Side-chain swaps in an antibody Fv modelled against a Kocuria single-stranded DNA-binding protein

The starting design was an antibody Fv that sat with both variable domains against a single-stranded DNA-binding protein from Kocuria. All structures and binding effects here are computed estimates that await experimental testing.

Target: MHYLGGIVNFTPASFAGFLGSEPTVRHTNSGRTVTRLRVGVTSEYRDSAGEIRQRDTLWITCEAWGDFAERLGELSKGDPFVGIGEWRQSNWEDEQGKERSSRFVYLTGGGLNLAFGRSSAQDNTEADEEETDSPGSSTDDEQENPL

Starting design: VH: EVQLQESGPSLVKPSQTLSLTCSVTGDSISLGKFSWIRKFPGNKLEYMGYIAVSGNTYYHPSLKSRISITRDTSKNQYYLQLNSVTTEDTATYYCARDNMGYWGQGTSVTVSS VL: DIVLTQSPATLSVTPGDSVSLSCRASQSVGEQLHWYQQKSHESPRLLIKYATVLASGIPSRFSGSGSGTDFTLSINSVETEDFGMYFCQQTLSRPSTFGGGTKLEIK

Predicted structure:
Amino acid sequence: MHYLGGIVNFTPASFAGFLGSEPTVRHTNSGRTVTRLRVGVTSEYRDSAGEIRQRDTLWITCEAWGDFAERLGELSKGDPFVGIGEWRQSNWEDEQGKERSSRFVYLTGGGLNLAFGRSSAQDNTEADEEETDSPGSSTDDEQENPL
Amino acid sequence: EVQLQESGPSLVKPSQTLSLTCSVTGDSISLGKFSWIRKFPGNKLEYMGYIAVSGNTYYHPSLKSRISITRDTSKNQYYLQLNSVTTEDTATYYCARDNMGYWGQGTSVTVSS
Amino acid sequence: DIVLTQSPATLSVTPGDSVSLSCRASQSVGEQLHWYQQKSHESPRLLIKYATVLASGIPSRFSGSGSGTDFTLSINSVETEDFGMYFCQQTLSRPSTFGGGTKLEIK
């Protein structure tokens, strides 16, 4: 085999959306900060009648570590977010021995999406009305060990 | 070092609007989440709401119909407006930077005829 | 709303004693639980963030433990400057909520 030095398997991620919940911050036994974000990506299209419609929300679970994680903890539900990183999967067994998995983005960069800036619509009470729009909460979006 | 200071009236009449200012130094209000918290007689604390880094706001459901939190990034100030106050709104009001433990000194507001 | 119940309401101790203050959440808040001290005529001071992390400038005699629903603030060898009110706060779920407080008093 003479394939050398090339890019091997990886799955880069980049996305723009909105935080669907408050950041969840925790600390490991060694004191490292870990922040999880749940980012909703809802795109629009124009239907055949010319009406603007929304696609189903793609929910992206994100994780960040260290000082970056601490800074991400400053964000709030409803904040516009842009993220970059790598898709990863965690696998585990639950209490019943059933194999479980979840996909997430390991963030290497991201922050407030300034393209939305100081939206006055975001100053409205609709940020409070943002249910987690996902009918598939954390357990429903993830197939049992699909991979 | 981050410092916050509340300013505004100490006495407001019922049915009027309570307006408070928080002046922030040592940090930009556009880079953090800033909140209003009040302490009632009897030491009960209530989180009233915040203005997020994005400028989005969140209000406690019990206050949503009469509260407004805004900011002026050029002055590094953010504001509380509470409409239609009653004697039940008598409290010490604090501005705070969430998740960092920086609180203002607090300002006592009495709502009385 | 997530209710935080602090106990005891009042704790009377002699300087040098070690004490524990309890905060119990009505549902899990993970590690999104913070502890504050408020002395008379002062604003609240952050002691512990995220259940276990000592805030900057806070003496090491303070420590926090717990996760989920049961949390403890511990003070090793109480000093006279430590008496005052202690509050817990959860920041997992909006609205953020505070406990009713524990008064730590000398004697």

Numbering is sequential along each chain; binder residues are marked VH or VL, and unmarked residues belong to the target. VH Lys33 and VL Arg94 formed salt bridges with Glu22, and VH Tyr50 hydrogen-bonded to it. VH Arg97 paired with Glu74 on a helix, while VH Ser54 hydrogen-bonded to Asp79. VL Glu31, Gln32, Tyr50 and Val53 covered the strand from Thr24 to His27. Each design was compared with the parent, meaning the best design up to that point.

Once VH Y50E/G55R and VL V53T/T91I were made, the predicted interaction was about as strong as the parent's. VH Glu50 lost the tyrosine's hydrogen bond to Glu22, VH Arg55 only grazed Ser119, VL Thr53 still lay against His27, and VL Ile91 made no lasting contact. The pose shifted, bringing hydrogen bonds from VH Lys33 and VH Asn99 to Glu74 that may have offset the loss. The parent was retained.

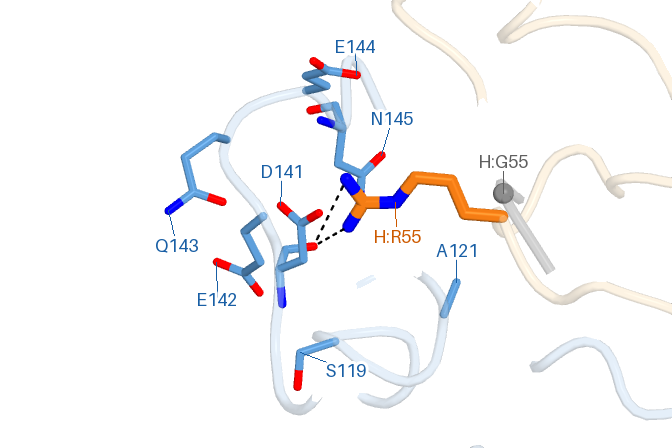
VH G55R near Ser119 and Ala121, with the old binder overlaid on the new pose; in close-ups the old side chain is gray, the new one orange and target residues blue. These views use one predicted model apiece and draw its polar contacts as dashes; some don't hold up in repeat predictions, and the text doesn't count them.

The combination of VH S54R/R97G and VL L92T/R94E greatly weakened predicted binding and was discarded. No reliable pose emerged. The swaps removed the side chains that had bonded to Asp79, Glu74 and Glu22, and VL Glu94 would have faced Glu22 with a like charge. Any of these changes could have contributed.

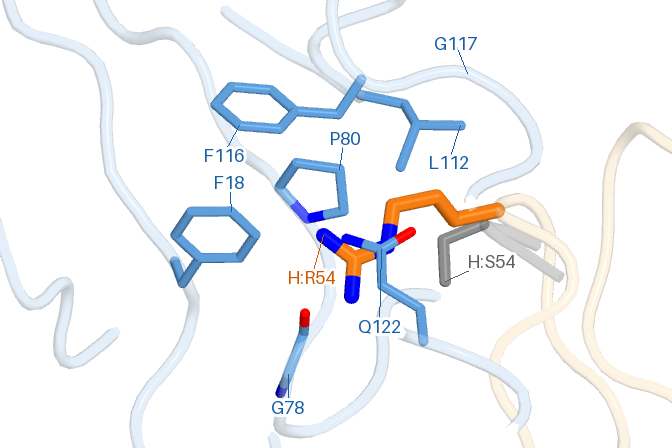
VH S54R near Gly78, Pro80 and Leu112, with the variant overlaid on the parent's pose.

For the VL Y50W variant, predicted binding deteriorated sharply, and the parent stood. The tyrosine had rested against Val25 and His27, whereas the tryptophan design could not be placed with confidence. The larger indole ring may not have fitted against this strand.

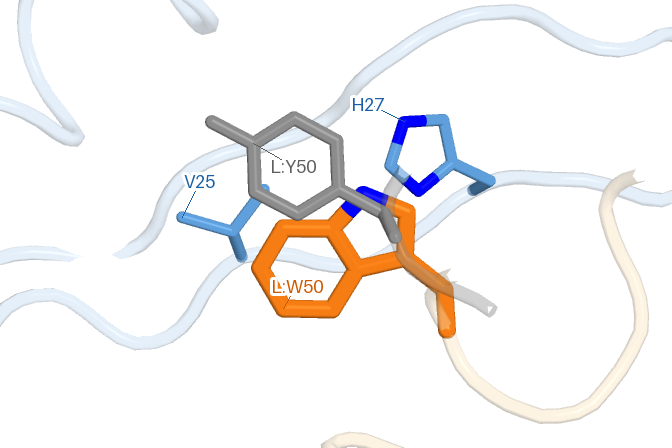
VL Y50W beside Val25 and His27.

With VH Y50P engineered in, the Fv was predicted to be a far looser partner and was set aside. The tyrosine had bonded to Glu22 and leaned on Ser76; with proline, the pose was uncertain. Because glutamate had been tolerated here, a likelier cause than lost contacts was distortion of the binder's strand by proline, which restricts the backbone and lacks an amide hydrogen.

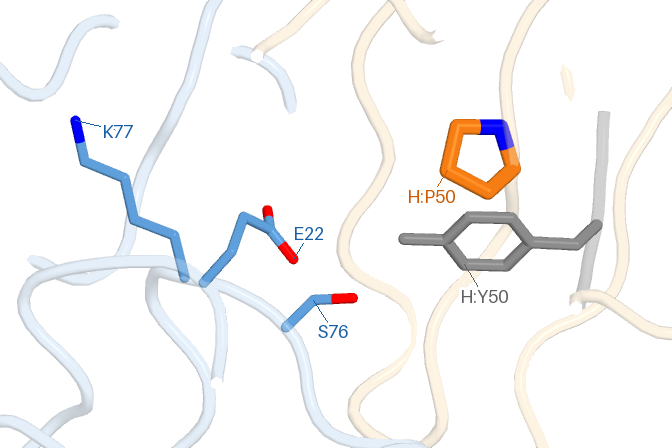
VH Y50P near Glu22, Ser76 and Lys77.

Once VH Y50F/T57V and VL T91D were made, the modelled interaction was severely undermined, and these swaps were dropped. No dependable pose was found. VH Phe50 lacked the hydroxyl that had bonded to Glu22, and VH Thr57 had only skimmed the target's tail. VL Asp91 would have put a negative charge near Glu22, a plausible but untested source of the decline.

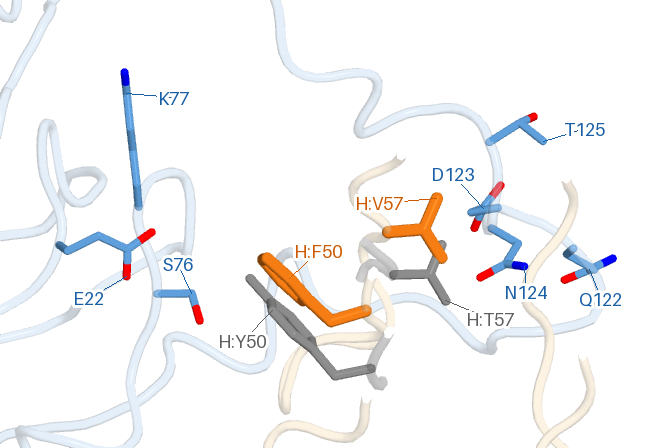
VH Y50F/T57V with Glu22, Ser76, Lys77 and Gln122 to Thr125.

The CDR-H2 swap VH N56L strengthened predicted binding, and this design became the parent. The asparagine had only brushed Gly78 and Asp79, whereas leucine settled against Gly78 as the pose shifted. Glycine leaves its backbone exposed, and a nonpolar side chain probably covered that surface at a lower cost in shed water.

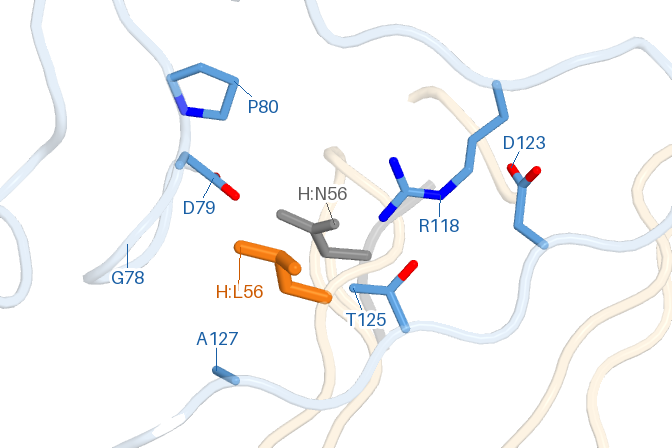
VH N56L beside Gly78, Asp79 and Pro80.

For the variant with VH N99P/M100K and VL V29I/T91S, predicted binding improved, and all these swaps were carried forward. In a shifted pose, VH Pro99 traded the asparagine's hydrogen bond to the Gly73 backbone for packing on Glu74. VH Lys100 formed a salt bridge with Glu74, which methionine had scarcely reached. VL Ile29 remained out of steady contact and VL Ser91 still grazed Glu22. The closer fit and added charge pairing around Glu74 offered a likely explanation, although no swap was isolated.

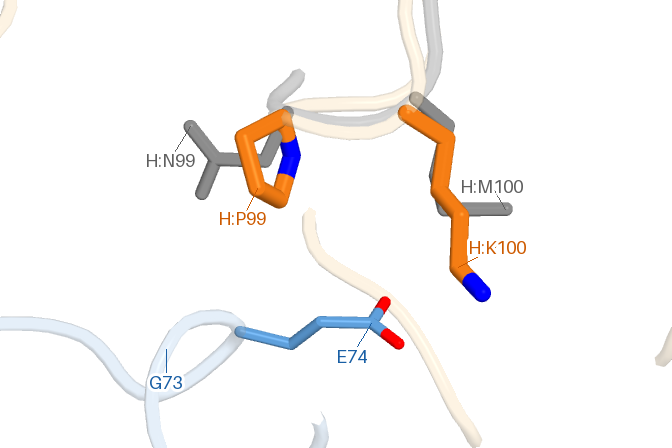
VH N99P/M100K beside Gly73 and Glu74.

With VH G55Y/L56W and VL Q32L/R94E introduced, the target was expected to find the Fv a much looser partner, and the parent stayed. The model gave no trustworthy pose. VL Leu32 could not reproduce glutamine's hydrogen bond to the Val25 backbone, VL Glu94 reversed a charge paired with Glu22, and the bulky aromatics may have crowded CDR-H2. These effects could not be separated.

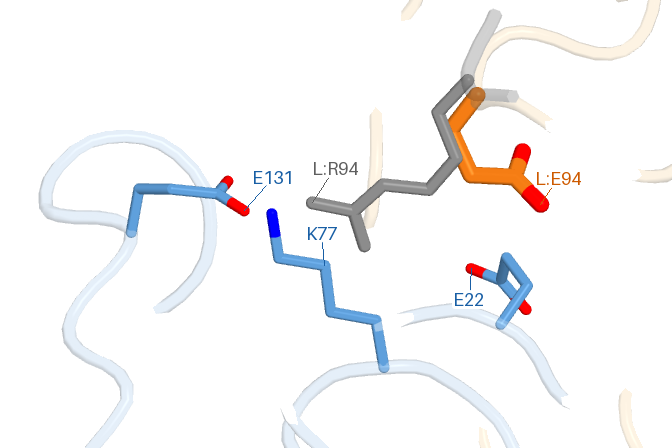
VL R94E near Glu22 and Lys77, with the variant overlaid on the parent's pose.

Once VH V53M/K100R and VL E31Y were made, the predicted interaction was strengthened, giving a new parent. VH Met53 reached Glu74 and Leu75, where the shorter valine had made only glancing contact with the target. VH Arg100 kept the Glu74 salt bridge and added packing, despite lying near the positive Arg71. VL Tyr31 lay against Arg26, as aromatic rings often do with arginine. VH Pro99 also gained contact with Gly73, while VH Lys33 lost its hydrogen bond to Ser76. The added packing probably outweighed the costs.

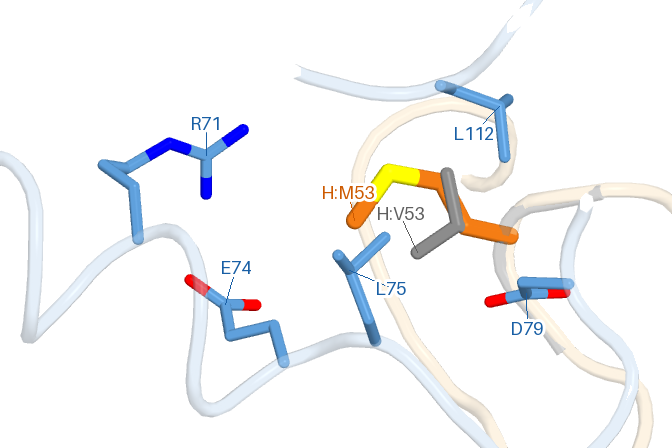
VH V53M near Arg71, Glu74 and Leu75, with the old binder overlaid on the new pose.

The reversions VH L56N/P99N/R100M and VL I29V greatly weakened computed binding and were rejected. The pose shifted, VH Asn56 no longer packed on Gly78, VH Asn99 had no steady contact, and VH Met100 could not pair with Glu74. VH Lys33 regained its bond to Ser76, apparently too little to compensate. This supported the joint value of the earlier swaps.

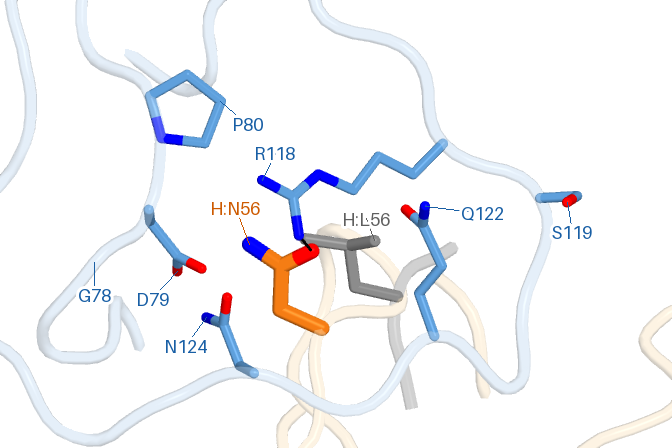
VH L56N near Gly78, Asp79, Pro80 and Arg118.

For the VL S28D/Y31R/V53T variant, predicted binding deteriorated markedly, so the parent was kept. VL Arg31 lost the tyrosine's packing on Arg26, perhaps through charge repulsion, and VL Gln32 no longer packed on Val25. VL Asp28 made no lasting contact. VL Thr53 gained a hydrogen bond to His27 and had been tolerated earlier, making the VL Arg31 swap the stronger suspect.

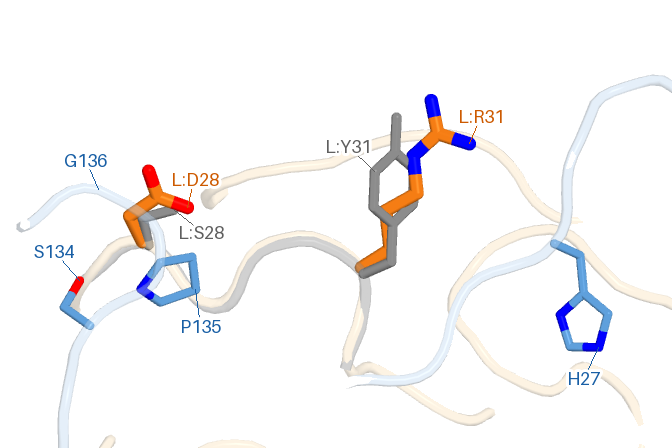
VL S28D/Y31R with His27 and Ser134 to Gly136, the old binder overlaid on the new pose.

With VH Y50D engineered in, the Fv was predicted to be an essentially unchanged partner, and the parent remained. Aspartate lost the contacts with Glu22 and Ser76, so these appeared dispensable. VL Arg94 also drew away from Lys77, which may have relieved some repulsion.

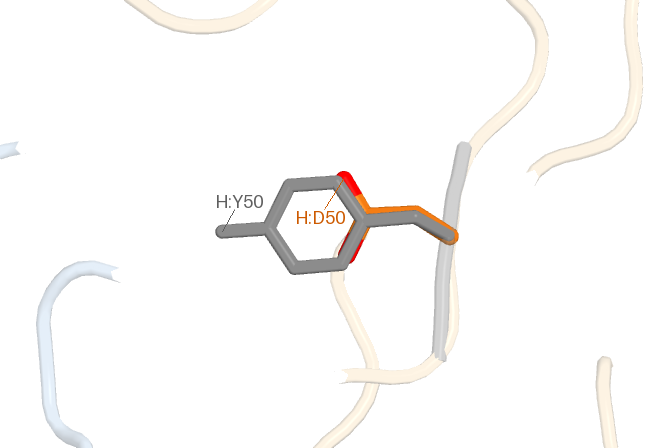
VH Y50D, with the old binder overlaid on the new pose and no target residue close enough to draw.

Once VH G55A/L56I and VL S91T were made, the predicted interaction was preserved, and the swaps were not adopted. VH Ile56 covered Gly78 as leucine had, suggesting that either aliphatic shape served. VH Ala55 stayed out of steady contact, and VL Thr91 only skimmed Glu22.

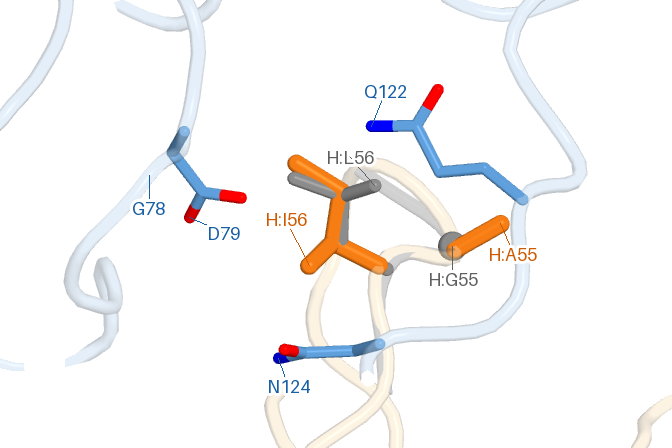
VH G55A/L56I near Gly78 and Asp79, with the old binder overlaid on the new pose.

The combination of VH T57E and VL S28N/Y50D left computed binding about as it was, and the parent was retained. In a shifted pose, VL Asp50 kept the packing on Val25 and His27 and added a hydrogen bond to His27, so an aromatic ring seemed unnecessary there. VH Glu57 made no steady contact, and VL Asn28 merely brushed Leu147.

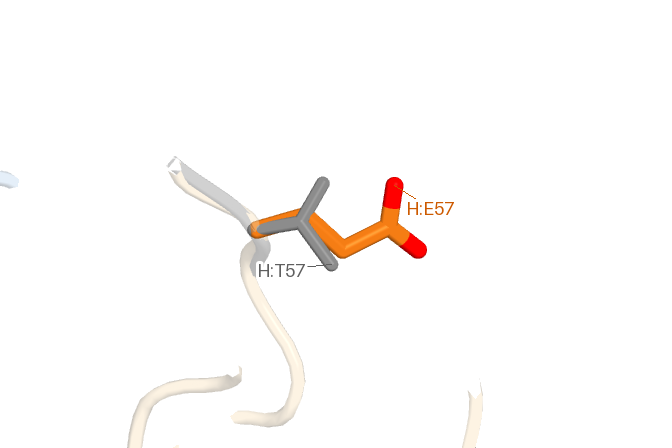
VH T57E, with the old binder overlaid on the new pose and no target residue near enough to show.

For the variant with VH A52T/M53L/R97N and VL V53Y, predicted binding fell steeply, and the design was discarded. Its pose could not be established. VH Asn97 could not maintain the arginine's salt bridge with Glu74, VH Leu53 might not have matched methionine's reach, and the larger VH Thr52 and VL Tyr53 could have caused crowding. No single cause was identified.

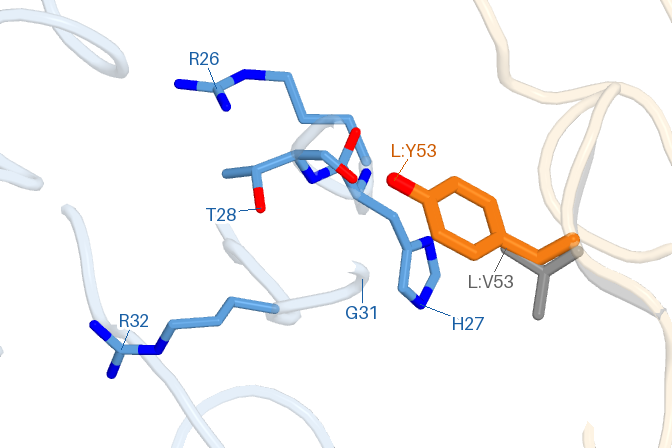
VL V53Y near Arg26, His27 and Thr28, with the variant overlaid on the parent's pose.

With VL R94S introduced, the Fv was expected to be about as tight a partner as the parent, which stayed in place. Serine replaced the salt bridge to Glu22 with a hydrogen bond and gave up both the packing and the like-charge contact with Lys77. These changes may have roughly cancelled.

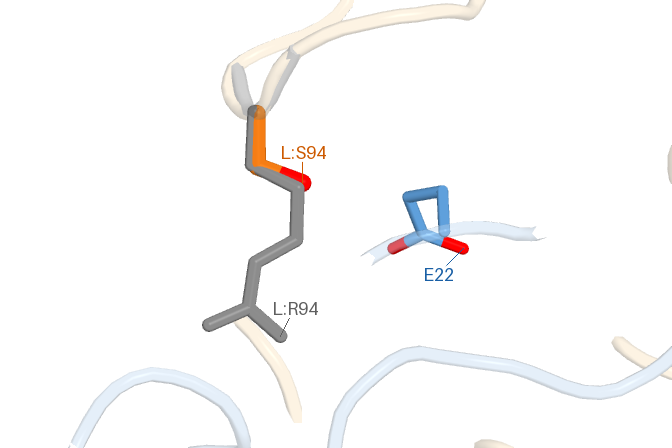
VL R94S beside Glu22, with the old binder overlaid on the new pose.

The best design overall carried VH V53M/N56L/N99P/M100R and VL V29I/E31Y/T91S. It was predicted to bind far better than the starting design, although its interface was modelled with only moderate confidence.

Final design: VH: EVQLQESGPSLVKPSQTLSLTCSVTGDSISLGKFSWIRKFPGNKLEYMGYIAMSGLTYYHPSLKSRISITRDTSKNQYYLQLNSVTTEDTATYYCARDPRGYWGQGTSVTVSS VL: DIVLTQSPATLSVTPGDSVSLSCRASQSIGYQLHWYQQKSHESPRLLIKYATVLASGIPSRFSGSGSGTDFTLSINSVETEDFGMYFCQQSLSRPSTFGGGTKLEIK

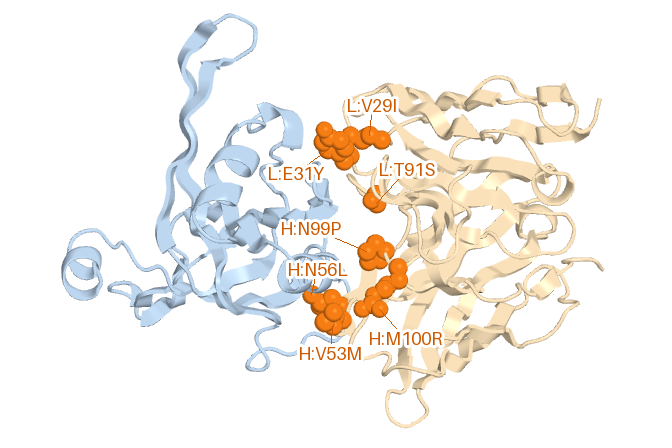
The whole final complex, with the target pale blue, the binder pale orange and side chains that differ from the start as orange spheres.

The predictions favored surrounding Glu74 with positive charge and close packing, supplied by VH Arg97, Arg100, Pro99 and Met53, and covering Gly78 with leucine or isoleucine at VH 56. Along the Thr24 to His27 strand, they favored VL Tyr31 against Arg26, VL Gln32 bonded to the Val25 backbone, and a side chain no larger than tyrosine at VL 50. Glu22 was served by VH Lys33 and by either arginine or serine at VL 94, while the contacts of VH Tyr50 were expendable. Tryptophan at VL 50 and proline at VH 50 were each strongly disfavored on their own. Acidic residues at VL 91 or 94, arginine at VL 31 and loss of VH Arg97 also looked best avoided, although that evidence came only from combined swaps.